Side-chain substitutions in a minibinder for a CRISPR-associated protein

The target, a CRISPR-associated protein from the Bacteroidota/Chlorobiota group, possibly a single domain of it: MLINLSNHPSSTWSEHQLHAARCSFGEVIDIPFPEIEPEWDANQVEELAKIYLDKILAIAPENQAEPVVHLMGEYIFCFKLATMLKTNDIKVLVSTSRRQSVINNDGTKTIKFSFTRFREY

The starting minibinder, 84 residues long: GYRVEIVRDDGDIVVTVEVESDDPDEIADDIVDALQIAGIAINEVIIDQDGSEATIELRIANAAFSPSYVAQIRSRTEAVLDAQ

Structure prediction before any mutation:
């Protein structure tokens, strides 16, 4: 089971990314990424991360299916939550992409990014 | 100066940057790096340069359009441009 905590619901992933997730982890469950106020200090971000740790633990009961968490978003929240998840022996990963560029006939440049793999924190 | 516009386009977030630069490729790369570090997945960048004026369009496909996500995208983009 893969728990996707990001601003990109799995229904919007490319076929390549969704196939890779299902082959490696099975079912994908989406948790919307939280709103993080720019005014918050580190303690406020940490308290929110604790709330999301509890949400993840409630979805992934202790019995067997070791969950894997796909975590991408605001940098400090992700760092704090990933640290908590790893302390609870929960694997945490991101998506990587490959950069490809071409100069179009009209002189503009297009750079495209495509999913490459999942990488652990 | 520069100008940053962020709009929703049919499920996408589109960031348009207008800036004066002789090296818009470097600016675009720096913006992409700043956003990717924050876990913001960029799907496509289009760079159009006309003399010293450049337009950089970044497309974040199939993204949740939320105030905090947009604010983060804007803040990180402007931080790169302010360092120019």
């Amino acid at each position: 089971m893969l728990i996707n905590l990001s601003n990109h619901p799995s229904s919007t992933w490319s076929e390549h990314q969704l196939h890779a997730a299902r082959c490696s982890f099975g079912e994908v469950i989406d948790i919307p990424f939280p709103e993080i106020e720019p005014e918050w200090d580190a303690n406020q971000v940490e308290e929110l991360a604790k709330i999301y740790l509890d949400k993840i633990l409630a979805i992934a009961p202790e019995n067997q299916a070791e969950p894997v968490v796909h975590l991408m978003g605001e940098y400090i929240f992700c760092f704090k939550l990933a640290t908590m998840l790893k302390t609870n022996d929960i694997k945490v990963l991101v998506s990587t992409s490959r950069r490809q560029s071409v100069i179009n006939n009209d002189g503009t440049k297009t750079i495209k990014f495509s999913f490459t793999r999942f990488r652990e924190y | 100066g520069y100008r940053v516009e962020i709009v929703r386009d049919d499920g996408d977030i589109v960031v348009t940057v207008e800036v004066e630069s002789d090296d818009p490729d470097e600016i675009a790369d720096d913006i992409v790096d700043a956003l990717q570090i924050a876990g913001i997945a960029i799907n496509e960048v289009i760079i159009d340069q006309d003399g010293s004026e450049a337009t950089i369009e970044l497309r974040i496909a199939n993204a949740a359009f939320s105030p905090s996500y947009v604010a983060q995208i804007r803040s990180r983009t402007e931080a790169v441009l302010d360092a120019q």

The site had two main parts. The binder's third strand paired with the target strand running from Thr108 to Phe113, while binder loops and the second helix lay against the target's Asn7, His8, Thr12 and Glu35. From the first helix, binder Asp25 and Asp29 formed salt bridges with target Lys109 and Arg99. All structures and outcomes here were computed, and real binding may differ. Each candidate was built on the best design so far, the template, and compared with it.

Ala64Tyr improved predicted engagement of the target. In this binder loop, alanine had offered only a backbone hydrogen bond to target Asn7. Tyrosine traded that for packing against target Asn7, Pro9 and Pro32, and the backbone of binder Ala61 gained a bond to target His8. Proline rings make good partners for an aromatic face, which probably explains the gain. This candidate became the template.

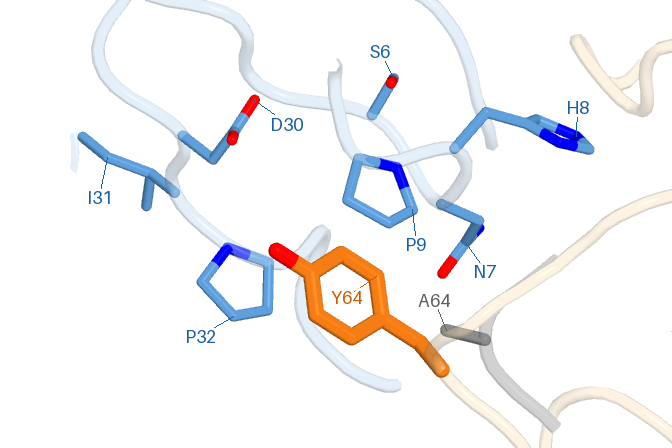
Ala64Tyr beside target Asn7, Pro9 and Pro32, with the old side chain in gray, the new one in orange and target residues in blue. The close-ups each come from a single predicted structure, whose polar contacts are dashed; the text follows the consensus of the predictions, so the two can differ.

Ile40Gln/Asn43Phe/Ile47Glu had lower predicted affinity than the template. The binder shifted, its loop residue Gln40 finding a hydrogen bond to target His8 and its Arg76 reaching target Tyr75. On the third strand, however, positions 43 and 47 lost their backbone bonds to target Phe113 and Lys109. The disrupted pairing probably outweighed the new contacts, though no one substitution could be blamed.

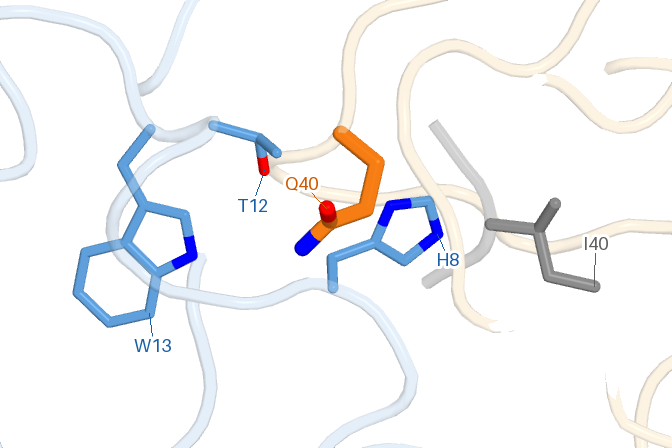
Ile40Gln near target His8, Thr12 and Trp13, with the old binder overlaid on the new pose.

With Ile42Leu, the interface was predicted to bind about as before. Either side chain at this loop position rested against target Phe113, as suits similarly sized hydrophobic residues. New contacts with target Arg99 and Phe113 nearby, and lost packing on target Lys112, made no net difference. The template was kept.

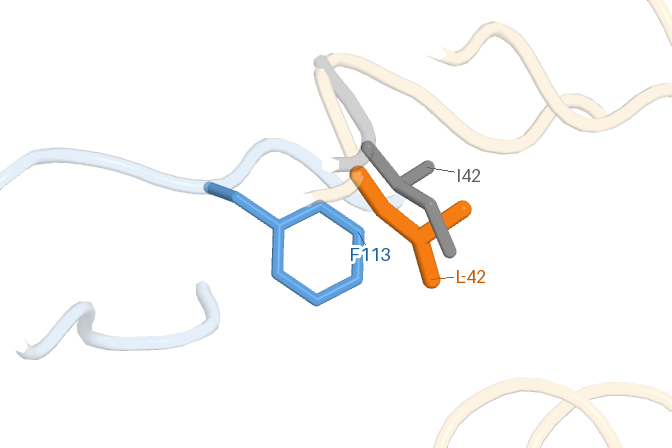
Ile42Leu beside target Phe113.

For Ile37Phe, modelled binding held steady. Isoleucine in the first helix had only grazed target Tyr75, whereas phenylalanine packed against it, and binder Ala38 gained a backbone bond to target Glu74. These added contacts brought no evident benefit, and the substitution was dropped.

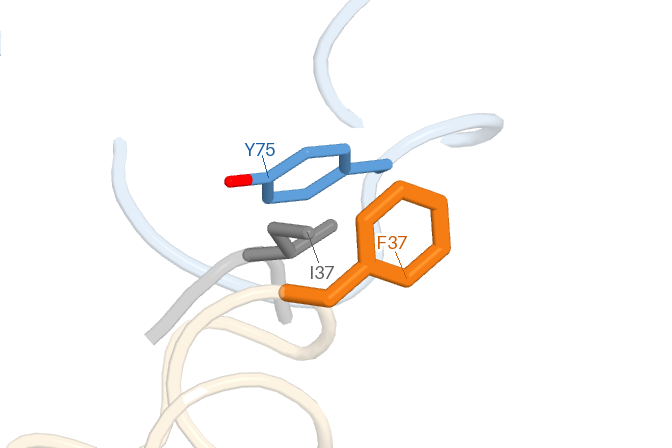
Ile37Phe beside target Tyr75.

Glu44Gln/Val45Asn/Ile46Ala sharply reduced predicted engagement, and the binder could no longer be placed reliably. In the template, Glu44 had made a salt bridge with target Lys112, Val45 had backbone-bonded to and packed against target Ile111, and Ile46 had been marginal. Removing a charge and two strand-favoring, beta-branched side chains together may have undermined the pairing strand.

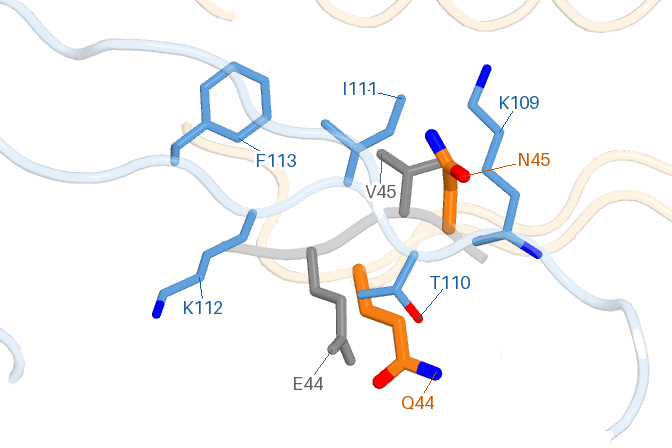
Val45Asn and Glu44Gln alongside target residues Lys109 to Phe113.

Tyr69Phe gave a predicted affinity similar to the template's. Both rings, projecting from the second helix, lay against target Asn7, so the hydroxyl appeared dispensable. The template stayed unchanged.

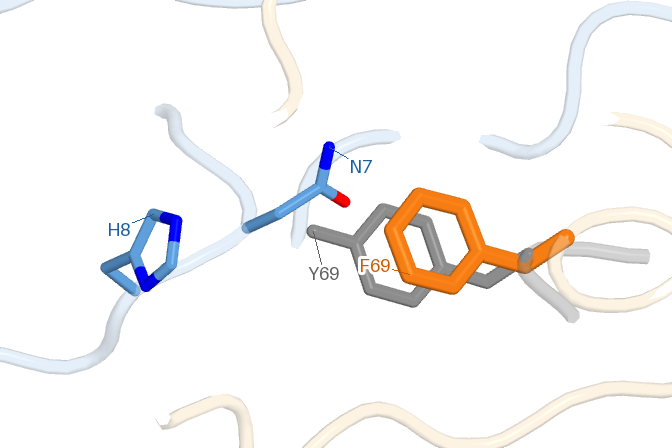
Tyr69Phe near target Asn7 and His8.

The Asp29Ala/Ala38Glu/Ile47Ser variant was predicted to bind far worse, with no trustworthy pose. It removed the acid that had paired with target Arg99 and the isoleucine that had packed against target Lys109. It also put a glutamate where binder Ala38 had sat close to target Gly73 and Glu74, inviting charge repulsion. Any of these could have contributed.

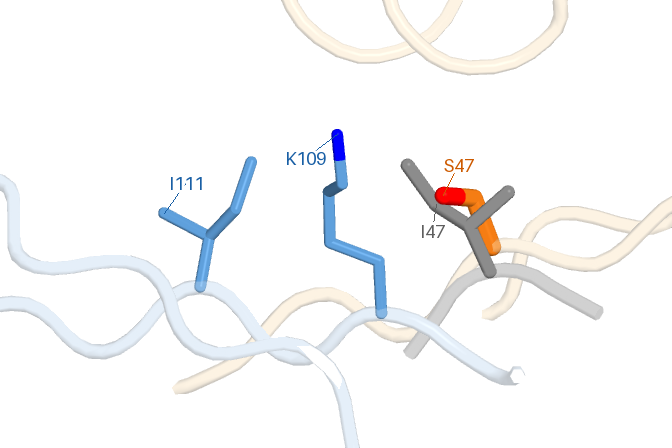
Ile47Ser near target Lys109 and Ile111.

For Ile37Met/Ala61Pro/Tyr69Phe, computed binding rose. Met37 remained at the fringe, near target Gly73 and Tyr75, and Phe69 kept the contact with target Asn7. Pro61, on the fourth strand, retained alanine's backbone bond to target His8 and added packing against it. Proline was a plausible contributor, since Tyr69Phe alone had been neutral, but its effect was not isolated. All three substitutions were carried forward.

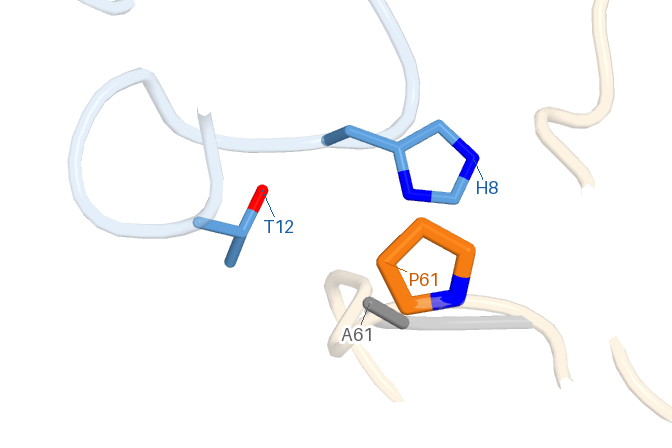
Ala61Pro near target His8 and Thr12.

Ala41Leu reduced predicted engagement. The loop alanine had both touched target His8 and bonded to it through the backbone. Leucine spread across target Asn7, His8 and Met72 but lost that bond. Binder Pro61 also lost its bond to His8, and binder Tyr64 and Ile47 gave up some packing. The larger side chain seemed to unsettle a close fit, and alanine stayed.

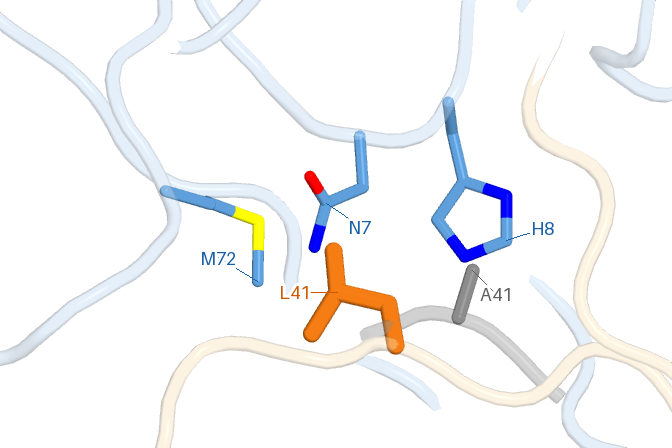
Ala41Leu among target Asn7, His8 and Met72.

Ala63Gly had higher predicted affinity than the template. Neither residue made more than glancing contact, alanine with target Pro9 and glycine with Asn7 through Pro9. The difference appeared elsewhere, as the backbones of binder Ala38 and Gly39 gained hydrogen bonds to target Asn7. Losing the methyl group, or gaining backbone freedom, may have let the binder settle more closely. This became the new template.

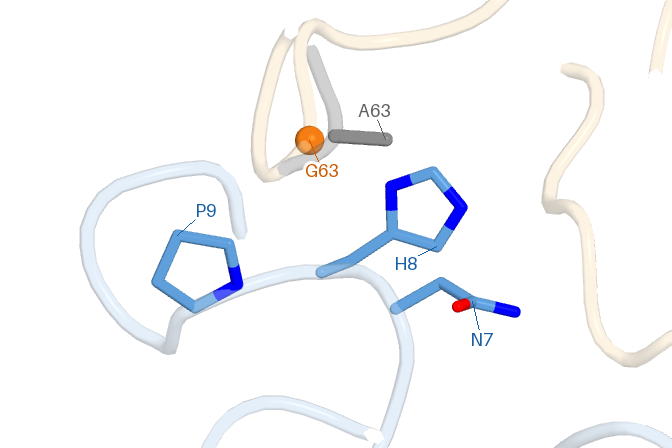
Ala63Gly beside target Asn7, His8 and Pro9.

With Ile42Pro, the interface was predicted to bind worse. Proline scarcely reached target Phe113, against which isoleucine had packed, and binder Ala41 and Ile47 lost their packing on target His8 and Lys109. Given that leucine had been tolerated, this position seemed to need a longer hydrophobic side chain or a less constrained backbone.

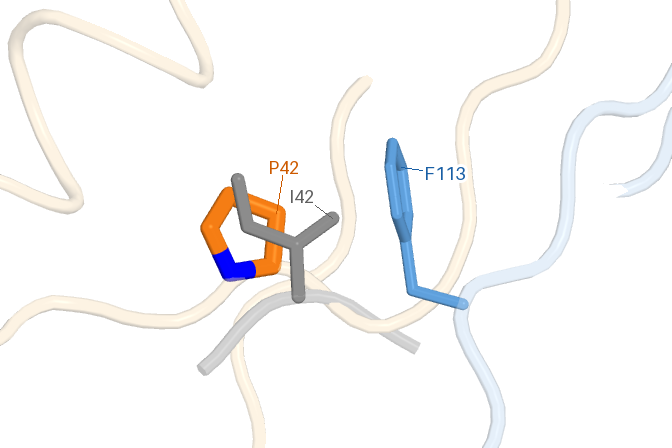
Ile42Pro beside target Phe113.

For Ile46Val, expected binding was essentially level. Both residues only brushed target Thr108 through Thr110, and valine preserved the beta-branching that suits a strand. The salt bridge from binder Glu44 to target Lys112 disappeared without an evident cost. Isoleucine was retained.

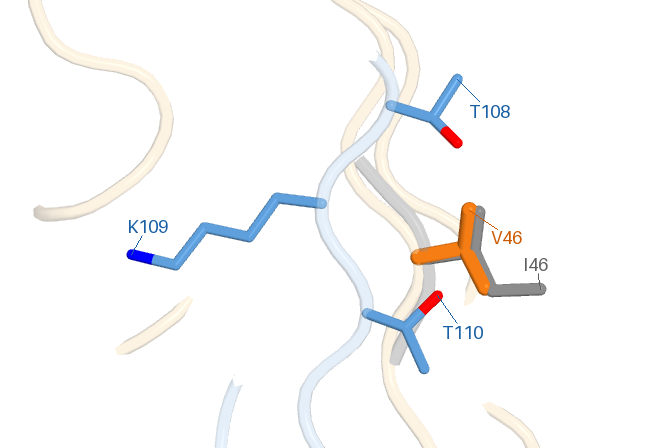
Ile46Val near target Thr108, Lys109 and Thr110.

Asn62Val weakened predicted engagement. Both side chains had only slight contact around target His8 and Thr12, yet with valine the backbone bonds from binder Ala38, Gly39 and Tyr64 to target Asn7 all vanished. Asparagine readily adopts turn conformations that valine resists, so its role was probably to shape the binder loop.

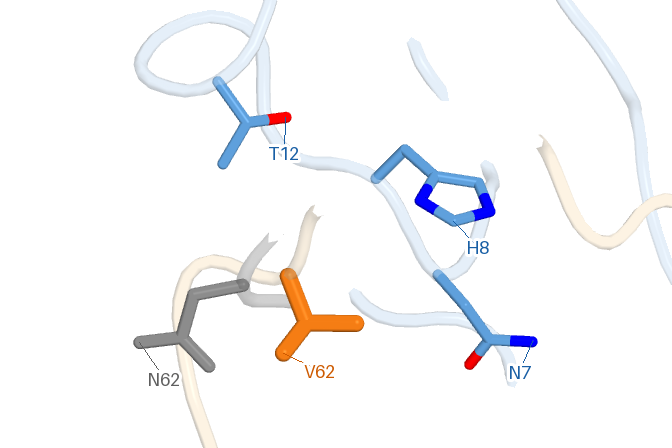
Asn62Val near target Asn7, His8 and Thr12.

The reversion Tyr64Ala had lower predicted affinity than the template. Tyrosine had by now combined a backbone bond to target Asn7 with packing on Asn7, Pro9 and Pro32, while alanine hardly met Asn7. The bonds from binder Ala38 and Gly39 went too, as did the Glu44 salt bridge. This supported the idea that the ring helped seat the binder.

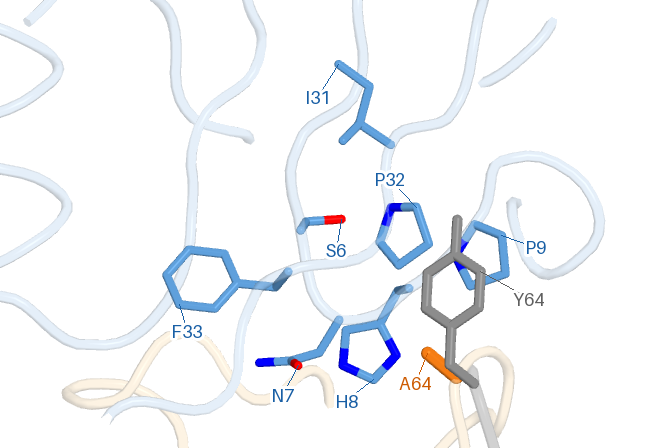
Tyr64Ala beside target Asn7, Pro9 and Pro32.

The Ala41Leu/Ser66Thr/Ser68Ala variant was predicted to bind worse. This time Leu41 kept both the packing and the backbone bond at target His8, although binder Gly39 lost its bond to target Asn7. Thr66 gave up serine's faint contact with target Glu35, and Ala68, lacking a hydroxyl, touched that acid without hydrogen-bonding to it. Leu41 had already been unfavorable alone, so the cost of losing the serines remained uncertain.

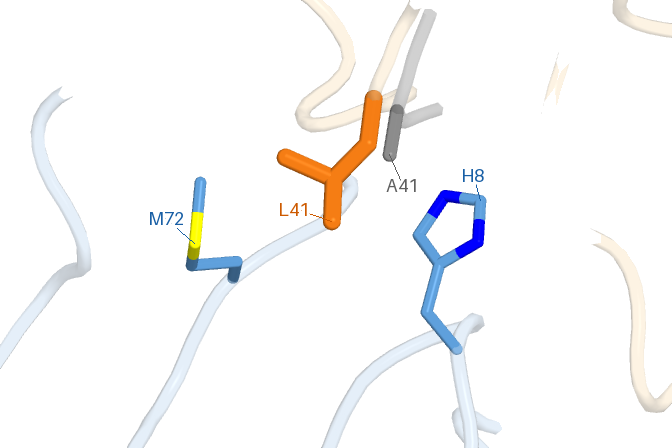
Ala41Leu near target His8 and Met72.

For Pro61Glu, modelled binding fell steeply. Proline's backbone bond to target His8 gave way to a glancing contact, and binder Tyr64 lost its backbone bond to target Asn7. Alanine had also supported the His8 bond, so the inference was that a compact, uncharged residue suited this spot and a long, charged one did not.

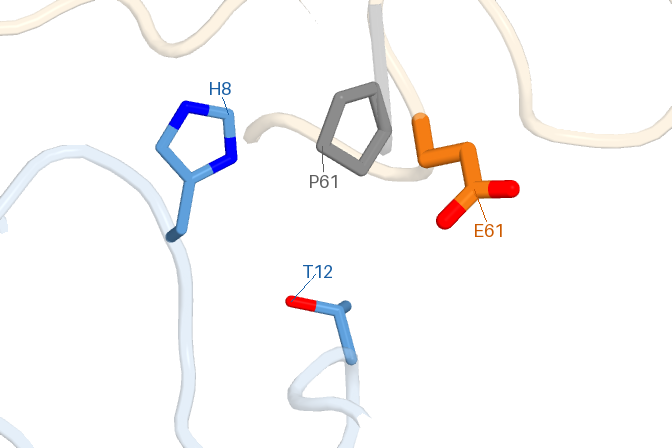
Pro61Glu near target His8 and Thr12.

Met37Gly left predicted engagement comparable to the template's. Glycine, like methionine, only skirted target Gly73 and Tyr75. Together with the neutral phenylalanine result, this suggested that the side chain here mattered little to the interface. Methionine stayed.

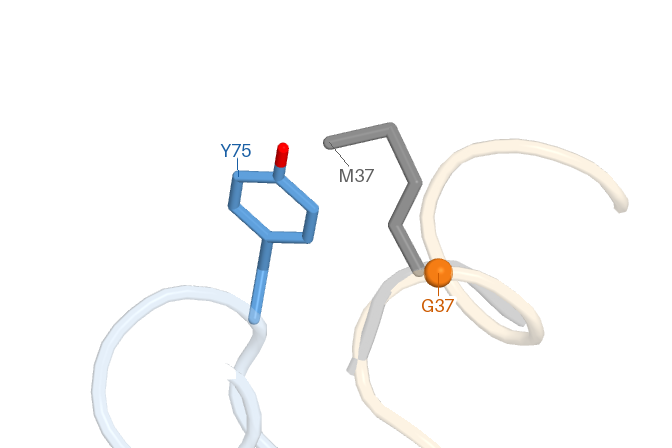
Met37Gly beside target Tyr75.

Val45Ser lowered predicted affinity. Serine kept the backbone pairing with target Ile111 but lost valine's packing against it, and the neighboring binder residues Glu44 and Ile47 lost their salt bridge and packing, respectively. Backbone bonds alone were apparently not enough, and a small polar group was a poor partner for the target's isoleucine.

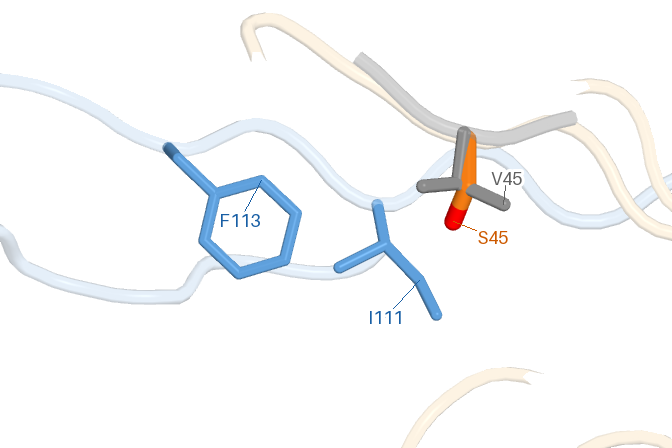
Val45Ser near target Ile111 and Phe113.

With Met37Ser/Glu44Gly/Tyr64Pro, the interface was predicted to bind far worse. Ser37 remained peripheral. Gly44 lost the packing on target Thr110 and Lys112 along with the salt bridge, and Pro64 lost both tyrosine's packing and its backbone bond to target Asn7. Binder Gly39 also let go of Asn7. Both parts of the site were probably weakened at once, though the individual costs could not be separated.

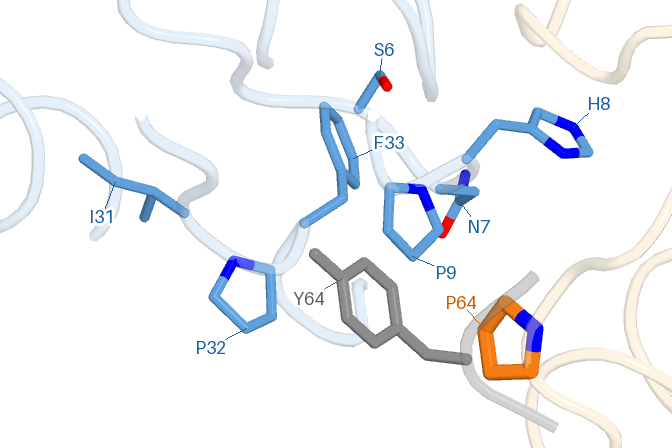
Tyr64Pro beside target Asn7, Pro9 and Pro32.

The best design was the template that emerged with Ala63Gly, carrying Ile37Met/Ala61Pro/Ala63Gly/Ala64Tyr/Tyr69Phe. It was predicted to bind far better than the starting design, with a confidently modelled interface.

Its sequence: GYRVEIVRDDGDIVVTVEVESDDPDEIADDIVDALQMAGIAINEVIIDQDGSEATIELRIPNGYFSPSFVAQIRSRTEAVLDAQ

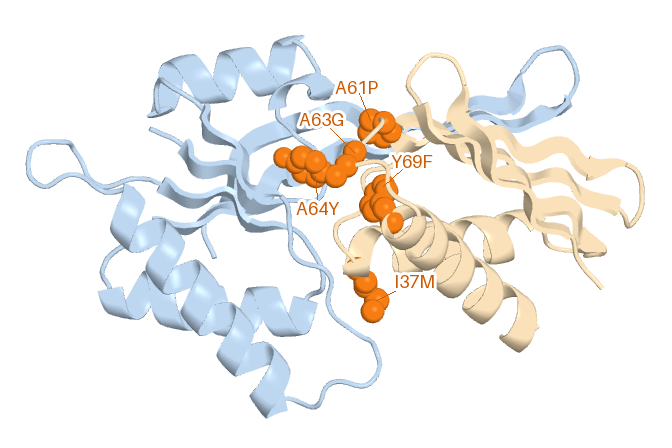
The final complex, with the target in pale blue, the binder in pale orange and side chains that differ from the start as orange spheres.

The predictions favored a binder that fitted closely around the target's Asn7 to Pro9 loop while pairing with its Thr108 to Phe113 strand. At the loop, they favored an aromatic tyrosine at binder position 64 against target Pro9 and Pro32, compact proline at 61, asparagine at 62, glycine at 63 and a small alanine at 41. This arrangement went with a network of binder backbone bonds to target Asn7 and His8. Either tyrosine or phenylalanine served at 69, and position 37 was permissive.

Along the strand, they favored intact backbone pairing at binder positions 43, 45 and 47, hydrophobic valine at 45 against target Ile111, and isoleucine or leucine at 42 against target Phe113. The binder's Ile47, Ser68 and acids at 25, 29 and 44 also held contacts in the best model, but none was substituted alone, so their individual worth was unsettled. The predictions argued against bulk at 41, proline at 42, a small polar residue at 45, glutamate at 61, valine at 62 and loss of the ring at 64. Extra contacts gave no predicted benefit when they came at the expense of the backbone bonds.